# A minibinder along the edge of a repressor's sheet

Our starting design was a 75-residue minibinder that laid its first strand alongside a strand of the target, a transcriptional repressor from a Bacillota bacterium. Backbone hydrogen bonds joined the two, while the binder's second helix rested across the neighbouring surface.

The target: MAKTRNTKQRQLILDELRSTKSHPCAEWLYQRVKAKMPNISLGTVYRNLAVLKEQEIIQELPRAGSQSRYDSNPNPHYHFFCLECGRIDDIEEPYLEKVNSEITGKLTEYVVLGHFTEFYGLCPQCKKSK

The starting binder: GPEIKVYHILFFLDKNGRLRVHAVDAITGRPLFPPLPYDEFLRFYFDPDFDDPAMRQLFAQMKERGDRLLRRLNQ

Modelled complex:
Amino acid sequence: MAKTRNTKQRQLILDELRSTKSHPCAEWLYQRVKAKMPNISLGTVYRNLAVLKEQEIIQELPRAGSQSRYDSNPNPHYHFFCLECGRIDDIEEPYLEKVNSEITGKLTEYVVLGHFTEFYGLCPQCKKSK
Amino acid sequence: GPEIKVYHILFFLDKNGRLRVHAVDAITGRPLFPPLPYDEFLRFYFDPDFDDPAMRQLFAQMKERGDRLLRRLNQ
């Protein structure tokens, strides 16, 4: 029974995260979930996000000096980070798995566990404002 | 003009099974630092004199992903 209640809270949090491509913070998710489950606490939202992250159902996108953002797509993919407003956008390019395997074939003494590529700059709105 | 910054990050196990991290500025091809054991990278992550916003953000991402890989390796 307690496990089933936690699963219901967690599923709602996951549904709200999946409803957007905006990479929201926990406070945004809390307000959305609270509208449907008024007695939920922000602490409960954080705890469920931690469980979802540990289960690799979602990923956390930490923000230096700010609240983390969350992504309902746990698979490797690329992001653009705006250095002015903190906006995080998905880059619509497929993850290049071949980079991992080709490097592994060339580095016979090493095991490549993965790569990522990070893009930083100004988003379209911040670029326009300059 | 506005600068785009692109970094490639590679996580790998060395011949002794230790997790190492390598970070390269993708535009210049220069390493950000020599490839390090992950635990040595973590000592630099918390350097309070580091004030490049893109680098601070990158190190936060590297820590998140490296911690996840360590958890998998310890299973």

Every structure and binding outcome here came from computation, with nothing measured experimentally. Each design made substitutions in the best binder so far, which I'll call the incumbent.

## 1. E3M/K5R/L10K

Let's begin with binder Glu3, which grazed target Tyr120 and Gly121. Binder Lys5 paired backbones with that tyrosine, and Leu10 rested against target Ile103.

The predicted loss was large, and no reliable pose emerged. Placing a charge against hydrophobic Ile103 may have been costly, though the substitutions weren't separated.

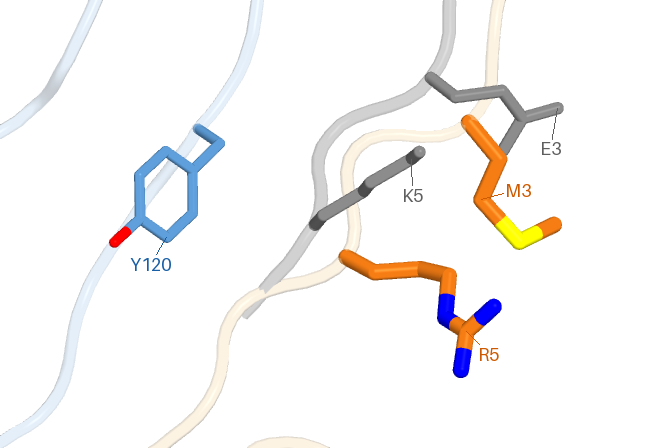
K5R and E3M near target Tyr120, overlaid on the earlier pose, with old side chains gray, new ones orange and target residues blue. In every panel, a dashed line is a polar contact in that particular model; only those that persist from model to model count as bonds in the text.

## 2. I9M/L69A

Binder Ile9 met target Phe116 through both backbone and side chain, while Leu69 touched target Leu113.

Predicted binding was reduced. Methionine additionally reached target Glu118, but alanine made no steady contact, and the helix lost contacts with target Glu118 and Tyr120. A less snug helix was a possible cause.

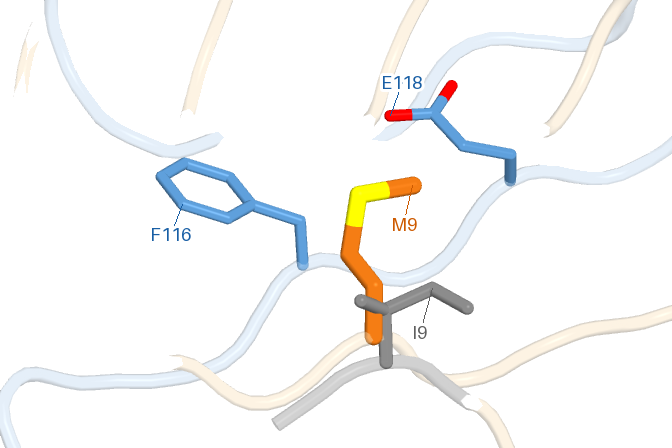
I9M beside target Phe116 and Glu118.

## 3. I9Y

Now take that same Ile9, against target Phe116, changed alone.

The modelled interaction got stronger, making this the incumbent. Tyrosine kept the backbone pairing, lay against target Phe116 and Glu118, and hydrogen-bonded to the glutamate. A ring tipped with a hydroxyl probably suited this partly aromatic, partly charged patch.

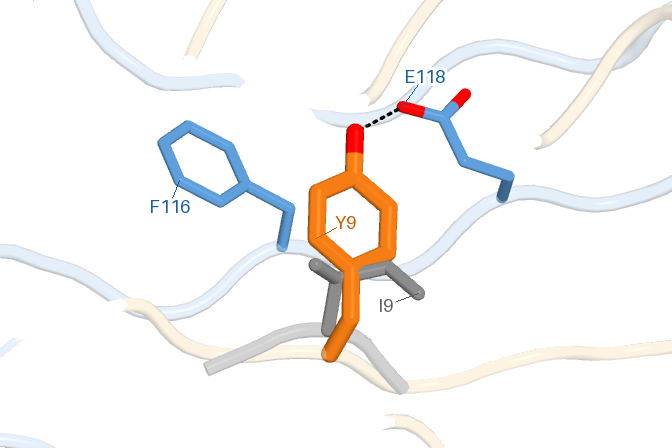
I9Y beside target Phe116 and Glu118.

## 4. F11L

Binder Phe11 leaned on target Phe116 and paired backbones with target Leu113 and Gly114.

This substitution was predicted to diminish binding. Leucine retained those contacts, although neighbouring Phe12 lost target Val112. Presumably the broader aromatic ring filled the site better.

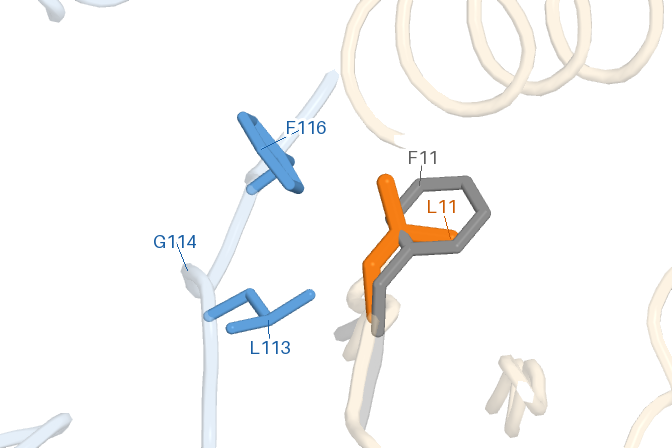
F11L with target Leu113, Gly114 and Phe116.

## 5. V6M/Y7W/R68N

Binder Val6 touched target Phe119, Tyr7 lay against target Tyr120, and Arg68 formed a salt bridge with target Glu56.

The result was a predicted loss. Met6 added target Thr117 and Trp7 kept the tyrosine's contacts, but Asn68 merely brushed target Lys53. Either the missing bridge or extra bulk on the strand could have been responsible.

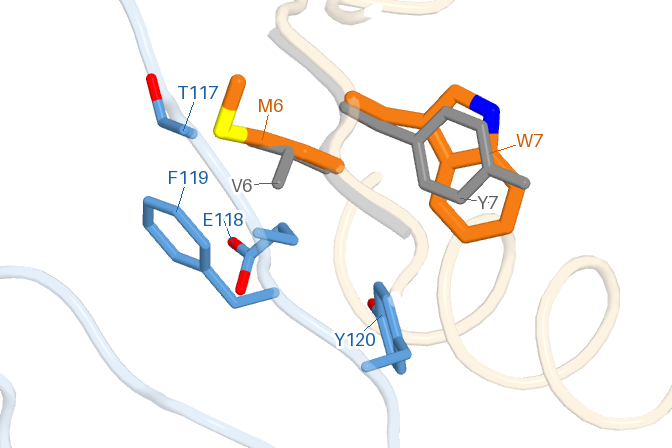
Y7W and V6M along target Thr117 to Tyr120.

## 6. K5Y/Q57F

Binder Lys5, remember, paired with target Tyr120. Over on the helix, Gln57 hydrogen-bonded to the target's Pro62–Arg63–Ala64 loop.

The modelled interaction got weaker. Both new rings reached target Leu83 and Tyr120, but phenylalanine couldn't hydrogen-bond to the loop. That alone needn't explain the loss, since either ring might have fitted awkwardly.

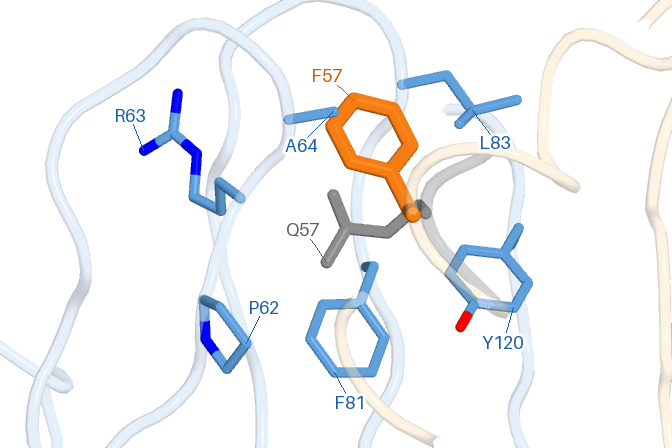
Q57F among target Arg63, Ala64, Leu83 and Tyr120.

## 7. Y9W

Back on the strand, binder Tyr9 touched target Phe116 and hydrogen-bonded to target Glu118.

Predicted binding was sharply reduced. Tryptophan held Phe116 but lost Glu118, and binder Lys5 and Tyr7 lost their backbone pairing. The larger ring seemingly pried part of the strand away.

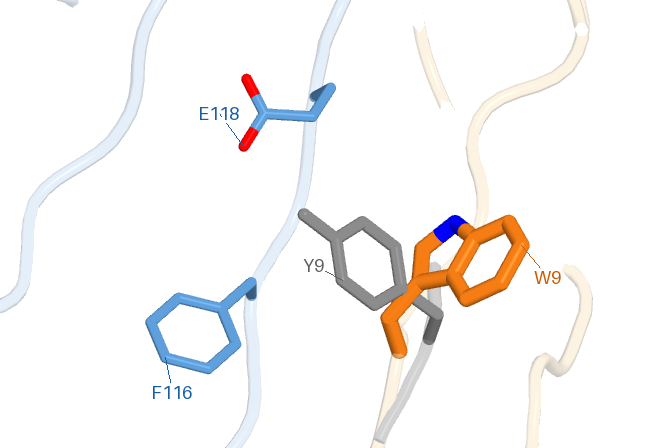
Y9W beside target Phe116 and Glu118.

## 8. F12Y/L19H

Binder Phe12 sat against target Tyr110 and Val112, while Leu19, on the second strand, only skimmed target Leu113.

A large predicted loss followed, without a trustworthy pose to inspect. Both substitutions added polarity, which might have disturbed hydrophobic packing at the interface or within the binder.

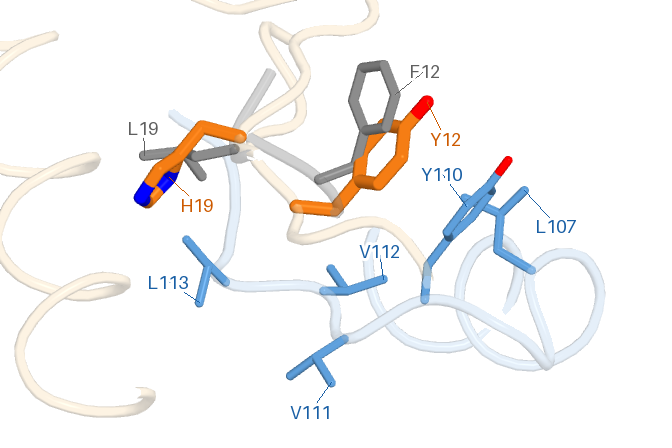
F12Y and L19H near target Tyr110, Val112 and Leu113.

## 9. R56Q/Q57M/R72Q

Binder Arg56 grazed target Ala64, Gln57 hydrogen-bonded to that same loop, and Arg72 made a salt bridge with target Glu56.

Predicted binding was essentially unchanged, so the incumbent stayed. Gln56 touched Ala64, Met57 lay against target Phe81, Leu83 and Tyr120, and Gln72 hydrogen-bonded to Glu56. The lost bonds were apparently dispensable or compensated for.

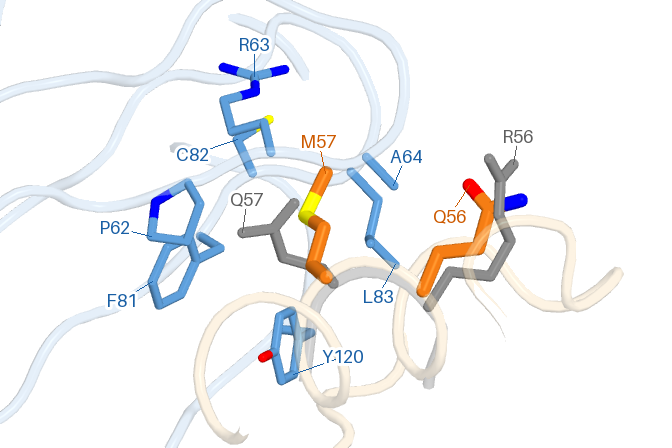
Q57M and R56Q near target Ala64, Phe81, Leu83 and Tyr120.

## 10. P53D

Binder Pro53 scarcely reached target Leu83.

The modelled interaction held about level, and the substitution wasn't kept. Aspartate was equally peripheral, which probably explained the indifference.

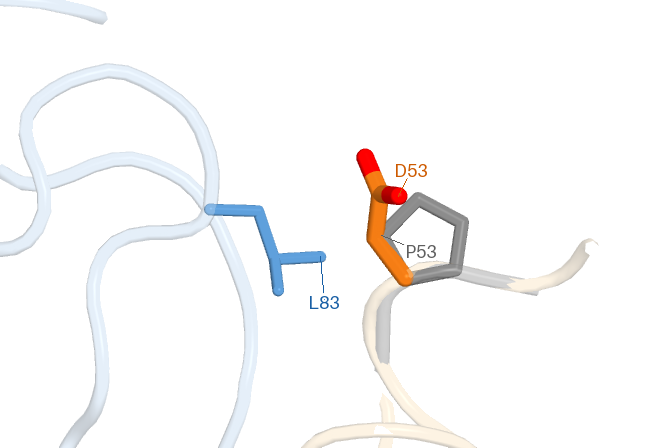
P53D near target Leu83.

## 11. A54S

Next door, binder Ala54 nestled against target Leu83 and Tyr120.

There was no clear predicted gain or loss, and alanine stayed. Serine kept both contacts, suggesting room for a hydroxyl but little reward for it.

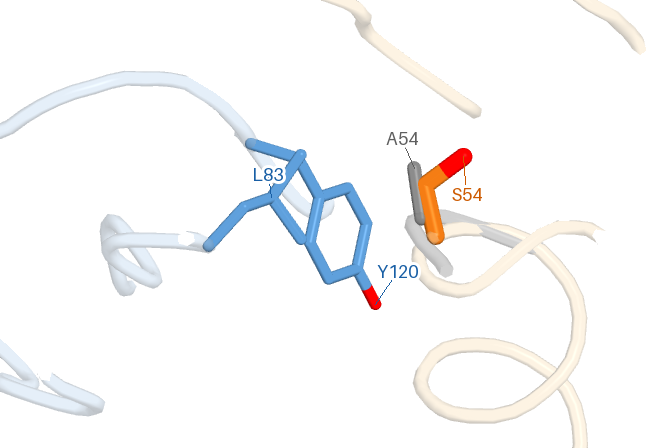
A54S with target Leu83 and Tyr120.

## 12. Q57E/R65Q

Binder Gln57 hydrogen-bonded to target Arg63 and the surrounding backbone. Binder Arg65 touched target Phe116 and formed a salt bridge with target Glu118.

Predicted binding improved, and both substitutions joined the incumbent. Glu57 made a salt bridge with Arg63 and held the backbone of target Ala64, while Gln65 kept Phe116 but surrendered its bridge. Matching the loop's positive charge plausibly helped, though neither substitution was tried alone.

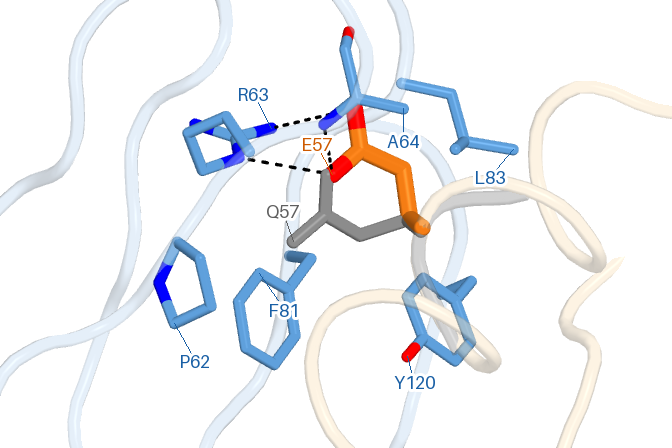
Q57E near target Pro62, Arg63, Ala64 and Tyr120.

## 13. V24S/A54V/R56H

Binder Val24 had no steady target contact, Ala54 touched target Leu83 and Tyr120, and Arg56 brushed target Ala64.

Together these were predicted to boost binding, and all were carried forward. Their partners stayed the same, while binder Pro2 regained target Leu122. Val54 may have filled its hydrophobic site more fully, but the contacts didn't settle the cause.

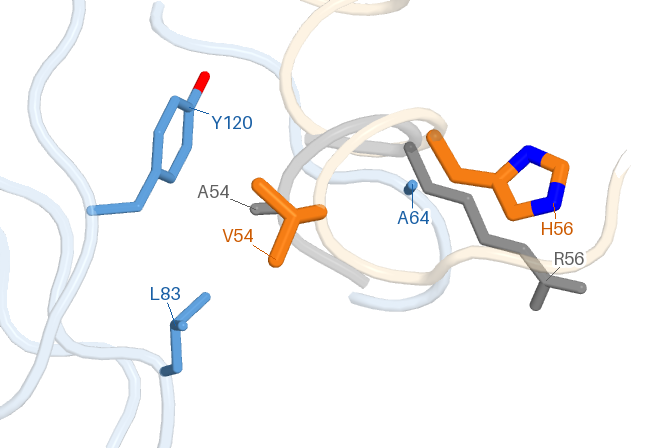
A54V and R56H with target Ala64, Leu83 and Tyr120.

## 14. V6M/H8N

Binder Val6 rested on target Phe119, and His8 both pressed against and hydrogen-bonded to target Thr117.

This pair brought a predicted loss. Met6 again reached Thr117, while Asn8 kept the hydrogen bond without the packing. Methionine had now appeared in two losing designs, casting suspicion on its length, although asparagine could also have contributed.

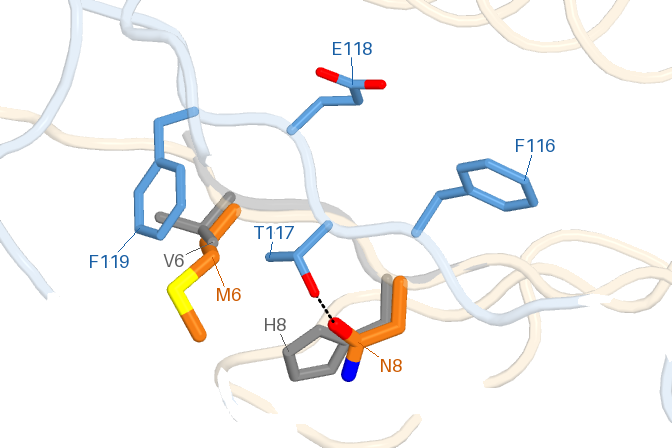
H8N and V6M near target Thr117 and Phe119.

## 15. E3T/L58Q

Binder Glu3 lay at the fringe, by target Tyr120 and Gly121, whereas Leu58 sat against target Glu118 and Tyr120.

The modelled interaction got much weaker, leaving no dependable pose. I'd suspect the polar glutamine in leucine's packed position, though threonine wasn't ruled out.

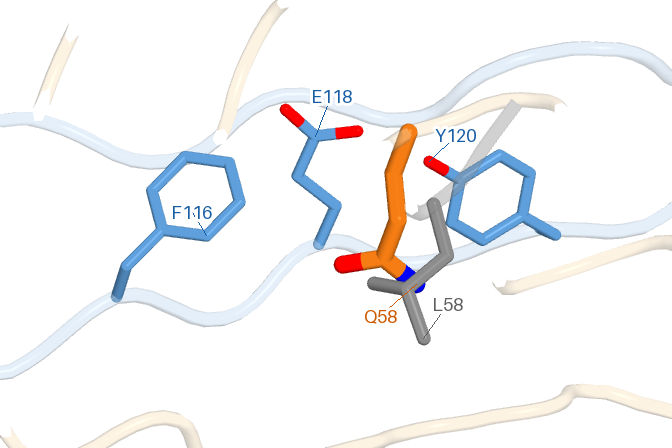
L58Q near target Phe116, Glu118 and Tyr120.

## 16. H8E

Here binder His8, touching and hydrogen-bonded to target Thr117, changed alone.

Predicted binding hardly moved, and histidine remained. Glutamate kept the packing without the hydrogen bond, suggesting that this bond contributed little.

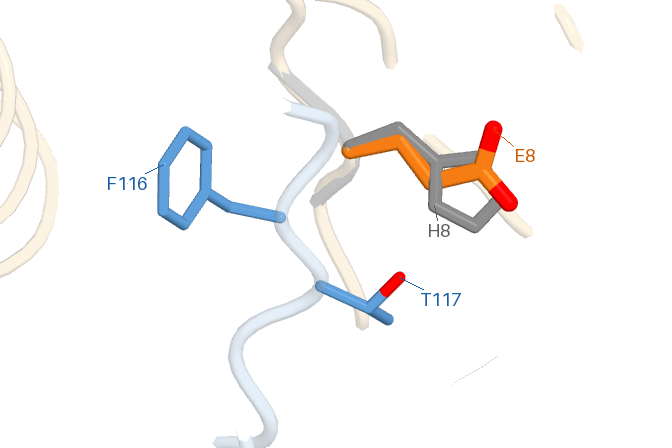
H8E beside target Phe116 and Thr117.

## 17. Y9I/E64Y

Binder Tyr9 engaged target Phe116 and Glu118. Binder Glu64 formed a salt bridge with target Lys53, close to the target's like-charged Glu60.

These substitutions were predicted to diminish binding greatly. Ile9 lost Glu118, and Tyr64 exchanged the bridge for packing and a hydrogen bond to Glu60's backbone. Undoing the earlier tyrosine gain likely hurt, perhaps compounded by the missing bridge.

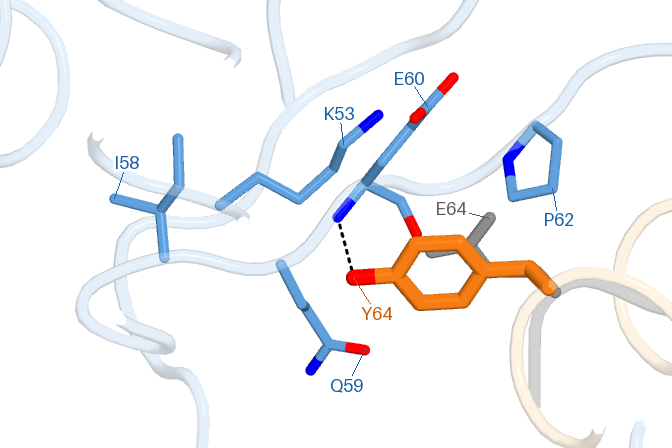
E64Y among target Lys53, Glu60 and Pro62.

## What this target wanted

Design 13 finished best, carrying I9Y/V24S/A54V/R56H/Q57E/R65Q, with a confidently modelled interface and a large predicted gain over the start.

Its sequence: GPEIKVYHYLFFLDKNGRLRVHASDAITGRPLFPPLPYDEFLRFYFDPDFDDPVMHELFAQMKEQGDRLLRRLNQ

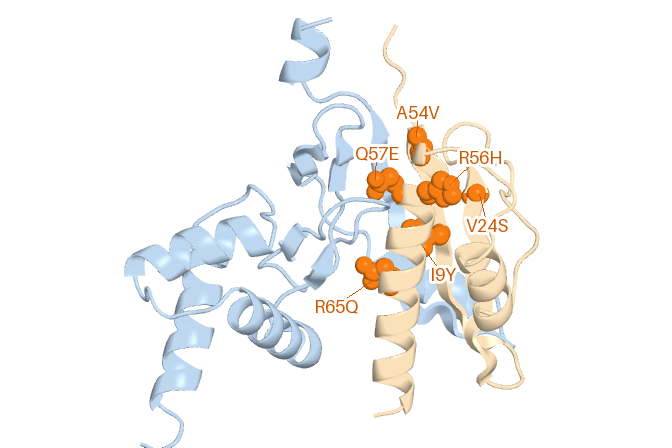
The final complex, with the target pale blue, the binder pale orange and side chains differing from the start as orange spheres.

So what should you take home? The predictions favored a binder strand, residues 5 to 13, paired along target Val111 to Tyr120. The clearest preferences were binder Tyr9, spanning target Phe116 and Glu118, and an aromatic Phe11. Combined substitutions suggested, less firmly, keeping binder Val6 compact and Leu10 and Phe12 hydrophobic.

On the binder's helix, the predictions favored a small side chain such as Val54 against target Leu83 and Tyr120, an acidic Glu57 facing target Arg63, and leucines at 58 and 69, all largely inferred from combined substitutions. Binder positions 8 and 53 each tolerated an acidic replacement.

And what to avoid? The predictions argued against tryptophan at binder position 9 and leucine at 11, and, more tentatively, against putting polar side chains where hydrophobic ones held the strand and helix to the target.